The binder, an antibody Fv, covered a patch of a DUF7455 domain-containing protein from Actinomycetes where two strands and the turn between them lie beside a helix and a loop. All the structures and binding outcomes described here came from computation, and none was measured.

Target sequence: MTTLSLQPETSTAPVLNAADRCDKCGAKAWLRATMPSGFQLFFCAHHATQNLDALMLSGASILDERHFLNKDN

Starting heavy and light chains: VH: QVQLVQSGAEVKKPGSSVKVSCKASGYTFTSYPIHWVRQAPGQGLEWMGIINPGDGNTYYNQRFKGRVTITADESTSTAYMELSSLRSEDTAVYYCARSLKSFPYFDYWGQGTLVTVSS VL: DIVMTQTPLSLSVTPGQPASISCRSSQSLYEFFWGDLLHWYLQKPGQSPQLLIYKVSNRASGVPDRFSGSGSGTDFTLKISRVEAEDVGVYYCMQALLLPLTFGQGTKLEIK

Modelled complex:
Amino acid sequence: MTTLSLQPETSTAPVLNAADRCDKCGAKAWLRATMPSGFQLFFCAHHATQNLDALMLSGASILDERHFLNKDN
Amino acid sequence: QVQLVQSGAEVKKPGSSVKVSCKASGYTFTSYPIHWVRQAPGQGLEWMGIINPGDGNTYYNQRFKGRVTITADESTSTAYMELSSLRSEDTAVYYCARSLKSFPYFDYWGQGTLVTVSS
Amino acid sequence: DIVMTQTPLSLSVTPGQPASISCRSSQSLYEFFWGDLLHWYLQKPGQSPQLLIYKVSNRASGVPDRFSGSGSGTDFTLKISRVEAEDVGVYYCMQALLLPLTFGQGTKLEIK
């Protein structure tokens, strides 16, 4: 069974902060999707993984900051 | 008390531009997108566009063919809508409205700004 | 653009009686994450519009429980169980699935 791995990125500063909460569960958000309506959905790492394919199919624009995860958050 | 207070009524000639302001208070300006919606006399509501004041991202209704520009000034908590190349059919009340960051509905509205375009 | 069609466009109701407003969209408003993205606004005479119901059936803060919304897909209904004088104005449905966001033509509610 292949384990998902987090990819580090070279982003200079995070855009998402502790006030940005996952719309599914309320945990700290690590991914933001801008929907075709112009509104933004926020996801923790877990729910980002669950929803990313559907988000992409719906035409969402993705800001993915999961690469800032060095350990559990 | 969340408030959106708009600039006053304007009378404009065809071909000119108008810039309407919308000053926000009572909340964190950058946490809530601002939309612009207009209503011609006796008519329904027409969505013009959105700005997210936190990152400046905008989306516009293509019906206006690039005539609309929406901006925000975080230091004054003020959003602006500029409509150029005005025509008589642009006569309307222009509203700003706030939405939740993650959900596309308008929970607070400005009082409206009447823009009259006449020769 | 998604076309929103309201019926009736005008409604005259005796105080205390129910009212029902229909809103139909030119395509399904279903979105996989949120469900149906249909909202209702009330514009009272001389006022800005105000949020009444969001996501089909959720009442906005301060909205009395005599207001209810239902529907799915392309067909939606706003009901007022007992109309009061303060309910006069124009009711608009709005879709939030696709840009540009679009409204129905409005339904004017009057008291007779």

Residues are numbered sequentially along each chain, not by an antibody scheme. Each candidate was built on and compared with the baseline, the best design up to that point.

## Candidate 1: heavy 33 and 104

For heavy p.Pro33Phe/p.Pro104Gly, the model expected binding to rise. The starting design had no reliable placement on the target, but this one did. Heavy Phe33 in CDR-H1 lay against target Phe39, a strand residue that heavy Gly104 in CDR-H3 only grazed. Contact between aromatic rings plausibly helped, though neither substitution was tested alone. Both entered the baseline.

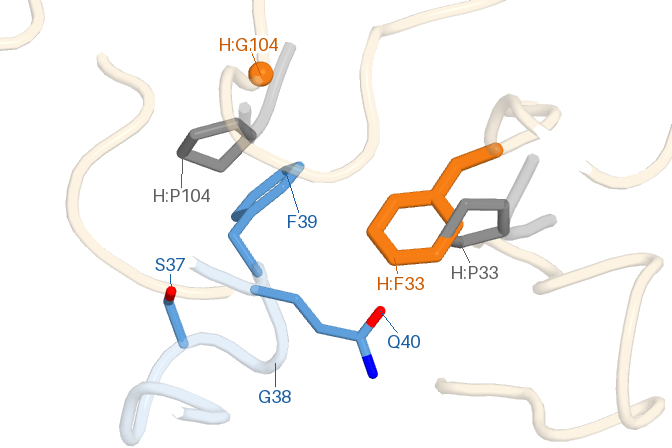
Heavy p.Pro33Phe/p.Pro104Gly, with old side chains in gray, new ones in orange, and target Ser37, Gly38, Phe39 and Gln40 in blue. In every panel, a dashed line is a polar contact in that particular model; some don't hold up in repeat predictions, and the text doesn't count them.

## Candidate 2: position 33 in both chains

Following heavy p.Phe33Leu/light p.Phe33Gln, the binder was predicted to bind far more weakly. Heavy Phe33 had rested on target Phe39, and light Phe33 in CDR-L1 on target Asp23, Leu41 and Phe43. With a smaller aliphatic group and a polar amide replacing the rings, no dependable complex emerged. Either loss could have been responsible, and the baseline stood.

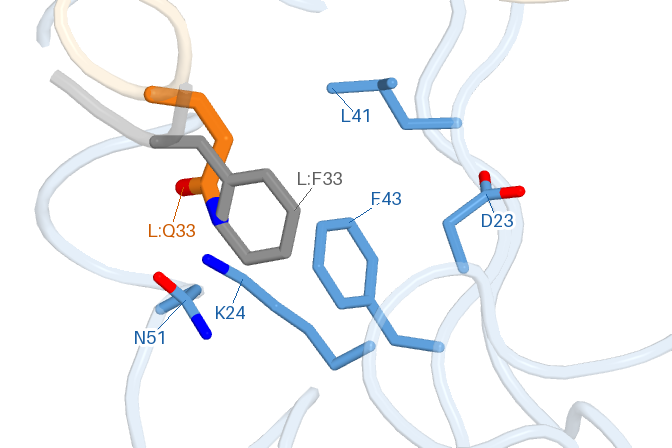
Light p.Phe33Gln beside target Asp23, Lys24, Leu41, Phe43 and Asn51.

## Candidate 3: light 99

The light p.Leu99Lys change seemed to hurt predicted binding. Light Leu99 in CDR-L3 had leaned on Ser37 in the target's turn, and with lysine there the binder's placement became uncertain. That left no contacts to explain why a long, charged side chain fared worse in this background. The baseline was retained.

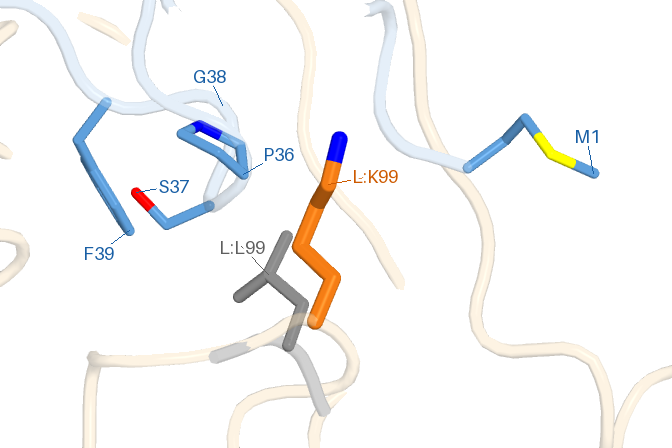
Light p.Leu99Lys near target Pro36, Ser37, Gly38 and Phe39.

## Candidate 4: heavy 101

Binding-wise, the heavy p.Lys101Phe variant was severely impaired in the model. Heavy Lys101 in CDR-H3 had hydrogen-bonded to target Gln40, backbone to backbone, whereas the variant could not be placed reliably. Phenylalanine offers the same backbone groups, so the trouble may have been its bulky ring or the missing charge. Lysine stayed.

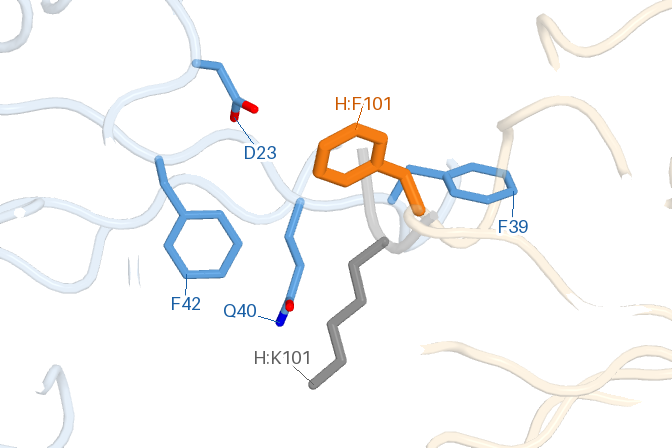
Heavy p.Lys101Phe, overlaid on the earlier design's pose, with target Asp23, Phe39, Gln40 and Phe42.

## Candidate 5: heavy 104 and light 99

Heavy p.Gly104Pro/light p.Leu99Lys was evaluated next, and was computed to bind far more strongly than the baseline. The restored heavy Pro104 pressed against target Phe39, which glycine had hardly reached. Light Lys99 kept the contact with target Ser37 and added hydrogen bonding to the backbone of target Pro36.

The surrounding interface shifted too. Heavy Phe33 reached target Gln40, heavy Ser99 took over from heavy Ile50 against target Phe39, light Trp34 traded target Asp23 for Met35, and light Phe32 left target Ser58.

Only the proline separated this design from candidate 3, so it mattered greatly alongside the lysine, perhaps by stiffening CDR-H3 while supplying a nonpolar surface. Both substitutions were carried forward.

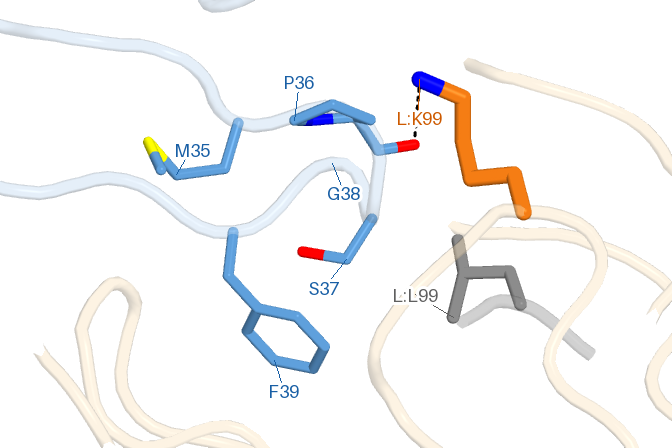
Light p.Leu99Lys with the target stretch from Met35 to Phe39.

## Candidate 6: light 98 and 99

With light p.Leu98Gln/p.Lys99Ser applied, predicted binding was sharply reduced. Light Leu98 had nestled against target Pro36, but glutamine merely brushed that residue and Ser37. Light Ser99 kept the main-chain bond to target Pro36 without lysine's other contacts, and light Leu97 lost its backbone bond to target Ser37. The hold on the turn apparently loosened, through either substitution or both, and neither was kept.

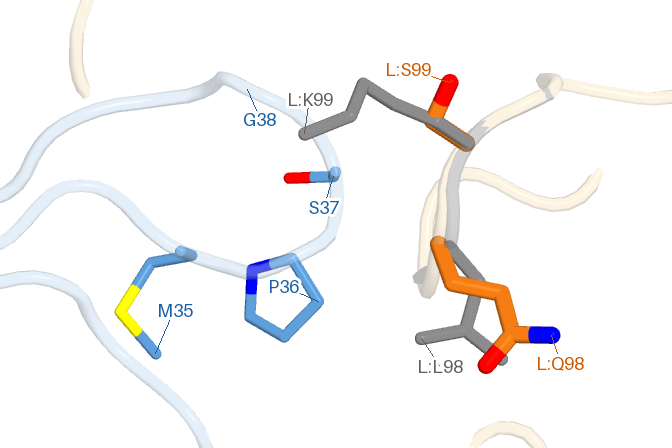
Light p.Leu98Gln/p.Lys99Ser beside target Met35, Pro36, Ser37 and Gly38.

## Candidate 7: light 97 and 101

For light p.Leu97Ile/p.Leu101Ile, the model expected binding to hold about level. Light Ile97 preserved the backbone hydrogen bond with target Ser37, and light Ile101 met target Phe39 as leucine had. Similar size and hydrophobicity probably made the exchange easy to accommodate. The baseline kept its leucines.

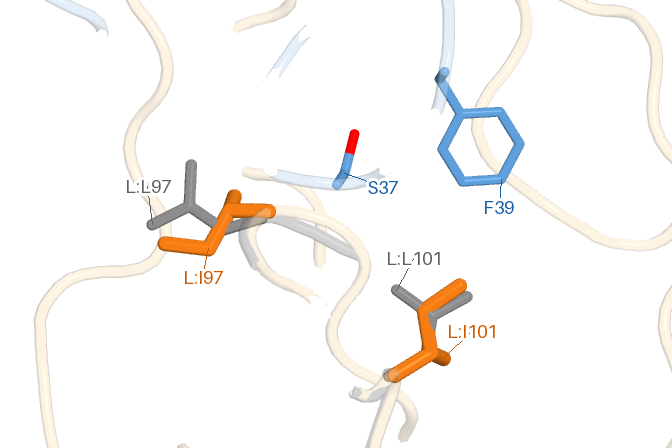
Light p.Leu97Ile/p.Leu101Ile with target Ser37 and Phe39.

## Candidate 8: heavy 105

Following heavy p.Tyr105His, the binder was expected to bind much more weakly. Heavy Tyr105 had only skimmed target Phe39, yet histidine left the complex without a trustworthy arrangement. So faint a contact does not explain the drop; the larger ring may instead have supported CDR-H3 or the pairing of the chains. Tyrosine remained.

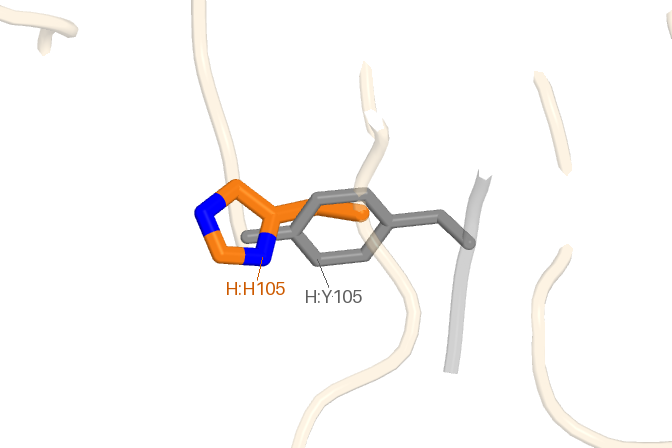
Heavy p.Tyr105His, with no target residue close enough to be drawn.

## Candidate 9: heavy 103

The heavy p.Phe103Lys change seemed to help in the prediction. Both side chains made only glancing contact with target Phe39, so the contacts offered no explanation. A charged residue might simply suit this marginal CDR-H3 position better than a hydrophobic ring with little target surface to cover. Heavy Lys103 joined the baseline.

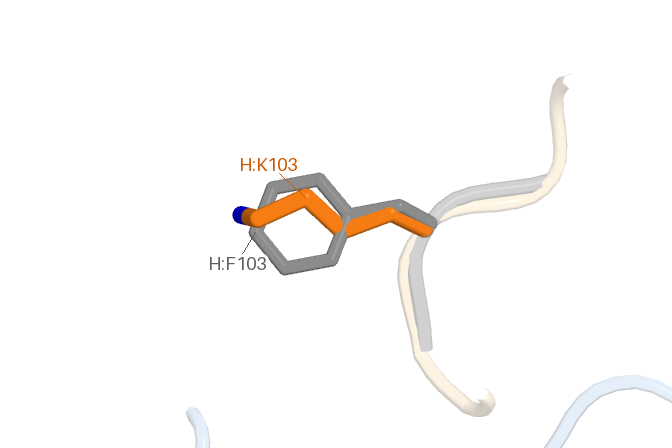
Heavy p.Phe103Lys, with no target residue near enough to appear.

## Candidate 10: light 34

In modelled binding, the light p.Trp34His variant was impaired. Light Trp34 in CDR-L1 had spanned the target's strand residues Met35, Phe39, Gln40 and Leu41, of which histidine reached only Leu41. Light Glu31 picked up target Met35, but the smaller, more polar ring probably left too much of this largely hydrophobic patch uncovered. Tryptophan was retained.

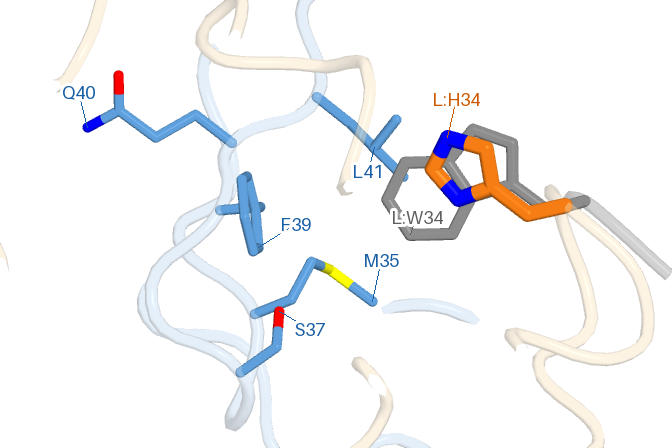
Light p.Trp34His among target Met35, Ser37, Phe39, Gln40 and Leu41.

## Candidate 11: methionine at light 33

On evaluation, light p.Phe33Met was predicted to bind far more weakly than the baseline. Methionine still touched target Leu41 and Phe43 but no longer Asp23, while light Phe32 gained contact with target Ser58. These modest changes hardly accounted for so large a fall. A flexible chain may have fitted the hydrophobic surface less snugly than a flat ring. The substitution was dropped.

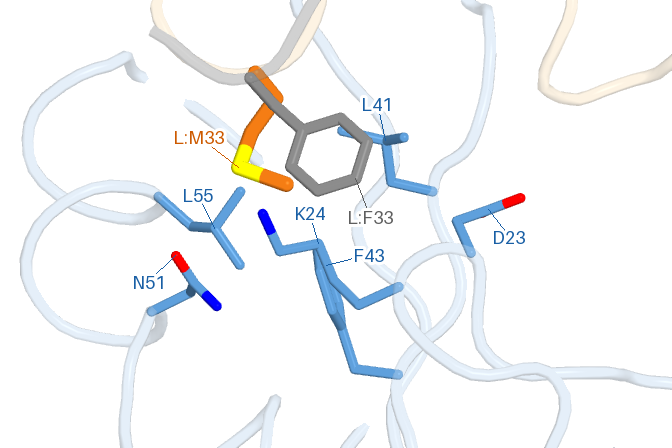
Light p.Phe33Met with target Asp23, Lys24, Leu41, Phe43, Asn51 and Leu55.

## Candidate 12: tyrosine at light 33

With light p.Phe33Tyr applied, computed binding was roughly maintained. Like methionine, tyrosine lay against target Leu41 and Phe43 and gave up Asp23. Their different outcomes suggested that the aromatic ring was what counted and that the aspartate contact was dispensable. The baseline kept phenylalanine.

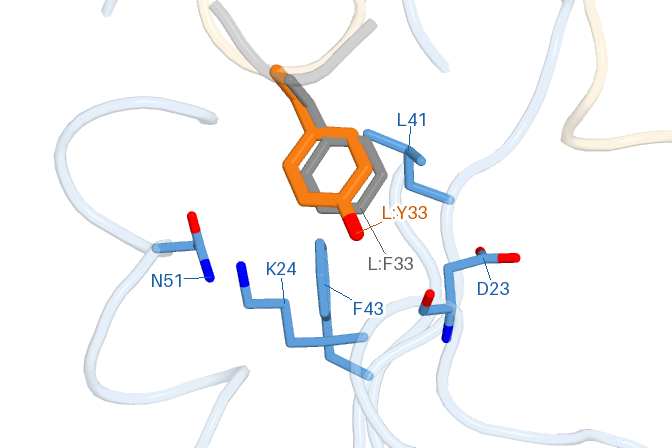
Light p.Phe33Tyr with target Asp23, Lys24, Leu41, Phe43 and Asn51.

## Candidate 13: heavy 103 and light 98

For heavy p.Lys103Ile/light p.Leu98Val, the model expected binding to fall steeply. Heavy Lys103 had grazed target Phe39 and light Leu98 had covered target Pro36, but the variant found no convincing position. Valine may have been too short to reach the proline, or isoleucine may have put a hydrophobic group back where charge was preferred. The effects could not be separated, and both substitutions were discarded.

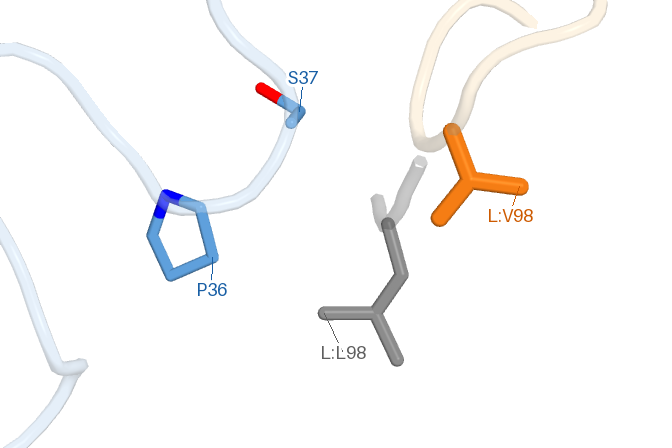
Light p.Leu98Val next to target Pro36 and Ser37.

## Candidate 14: heavy 33 and light 99

Following heavy p.Phe33Tyr/light p.Lys99Gly, modelled binding was far weaker. Heavy Tyr33 stayed against target Phe39 and Gln40, and even added hydrogen bonds to Gln40 and the backbone of target Gly38. Light Gly99 preserved the main-chain bond to target Pro36 but lost lysine's packing against Pro36 and Ser37, and light Trp34 slipped off target Gln40.

Glycine could have slackened CDR-L3, or burying the tyrosine hydroxyl could have cost more than its bonds repaid. Either way, extra hydrogen bonds did not guarantee a better prediction, and the baseline stood.

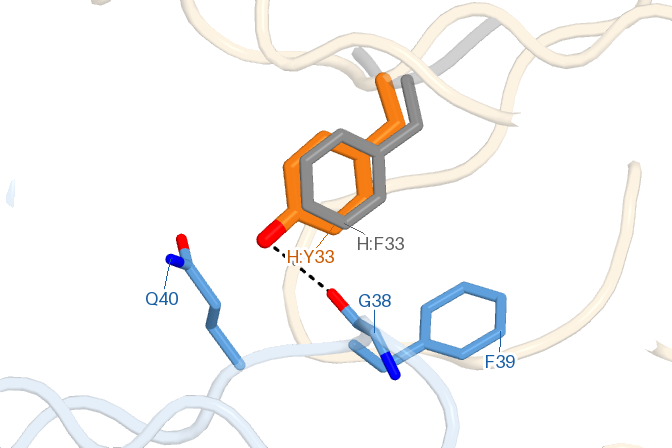
Heavy p.Phe33Tyr beside target Gly38, Phe39 and Gln40.

## Candidate 15: heavy 104 and light 32

The heavy p.Pro104Met/light p.Phe32Ile change seemed to hurt predicted binding badly. Heavy Pro104 had sat against target Phe39, and light Phe32 against Ala54 and Leu55 in the target's helix. Without them, the model could not settle on a complex. Losing proline's rigidity would fit candidate 5, though poorer coverage of the helix was also possible. Neither substitution was kept.

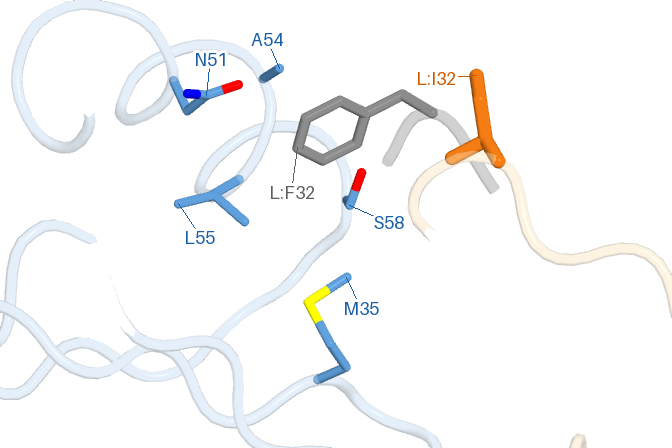
Light p.Phe32Ile with target Met35, Asn51, Ala54, Leu55 and Ser58.

## Candidate 16: light 97

Binding-wise, the light p.Leu97Gln variant was predicted to be improved. Glutamine made the same backbone hydrogen bond with target Ser37 that leucine and isoleucine had made. The new contacts appeared in CDR-L1, where light Glu31 met target Met35 and hydrogen-bonded to target Ser58, and light Phe33 reached target Lys24. The polar side chain may therefore have acted indirectly, by adjusting that neighboring loop. It was carried forward.

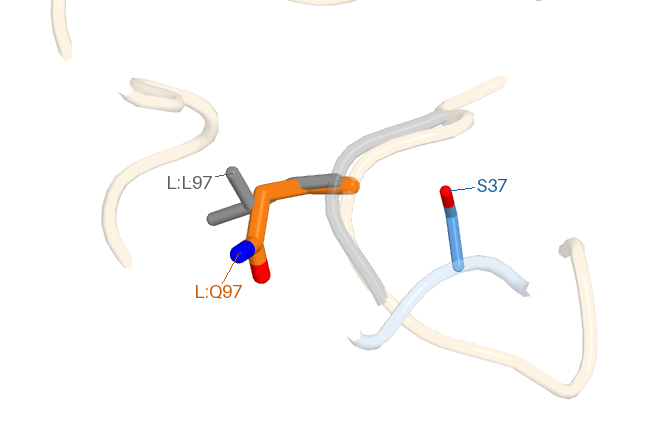
Light p.Leu97Gln beside target Ser37.

## What the target wants

Candidate 16 was the best design overall, with a confidently modelled interface and far better predicted binding than the start. It carried heavy p.Pro33Phe/p.Phe103Lys and light p.Leu97Gln/p.Leu99Lys, with heavy 104 back at its original proline.

Final sequences: VH: QVQLVQSGAEVKKPGSSVKVSCKASGYTFTSYFIHWVRQAPGQGLEWMGIINPGDGNTYYNQRFKGRVTITADESTSTAYMELSSLRSEDTAVYYCARSLKSKPYFDYWGQGTLVTVSS VL: DIVMTQTPLSLSVTPGQPASISCRSSQSLYEFFWGDLLHWYLQKPGQSPQLLIYKVSNRASGVPDRFSGSGSGTDFTLKISRVEAEDVGVYYCMQAQLKPLTFGQGTKLEIK

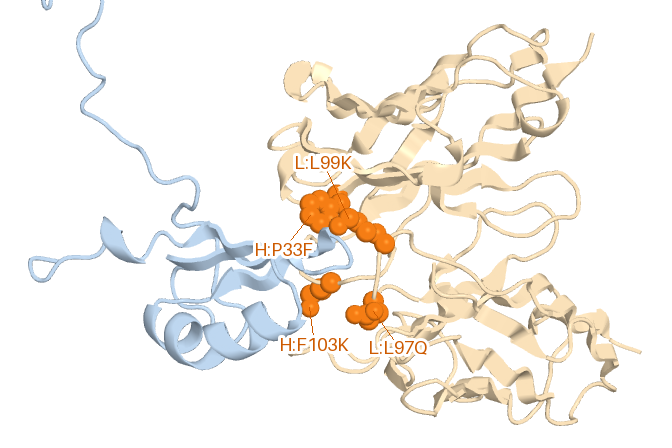
The whole final complex, with the target in pale blue, the binder in pale orange and the side chains that differ from the start as orange spheres.

The predictions favored enclosing target Phe39 with an aromatic ring at heavy 33, proline at heavy 104, a broad tryptophan at light 34 and leucine or isoleucine at light 101, with heavy His35 and Ser99 alongside. Target Leu41 and Phe43 called for phenylalanine or tyrosine at light 33, while light Phe32 covered the helix.

Backbone hydrogen bonds bordered this hydrophobic center, joining heavy Lys101 to target Gln40, light Gln97 to target Ser37, and light Lys99 to target Pro36. Heavy Lys101 also rested on target Phe42, light Leu98 covered target Pro36, and heavy Ser102 hydrogen-bonded to target Asp23. The model preferred glutamine at light 97 and lysine at heavy 103, whereas lysine at light 99 fared well only in the company of heavy Pro104.

The predictions argued against histidine at light 34 or heavy 105, methionine at light 33 and phenylalanine at heavy 101. Less certainly, because those substitutions came in pairs, they also disfavored replacing heavy Phe33 or light Phe32, or making the CDR-L3 side chains over the target's turn smaller or less able to pack against it.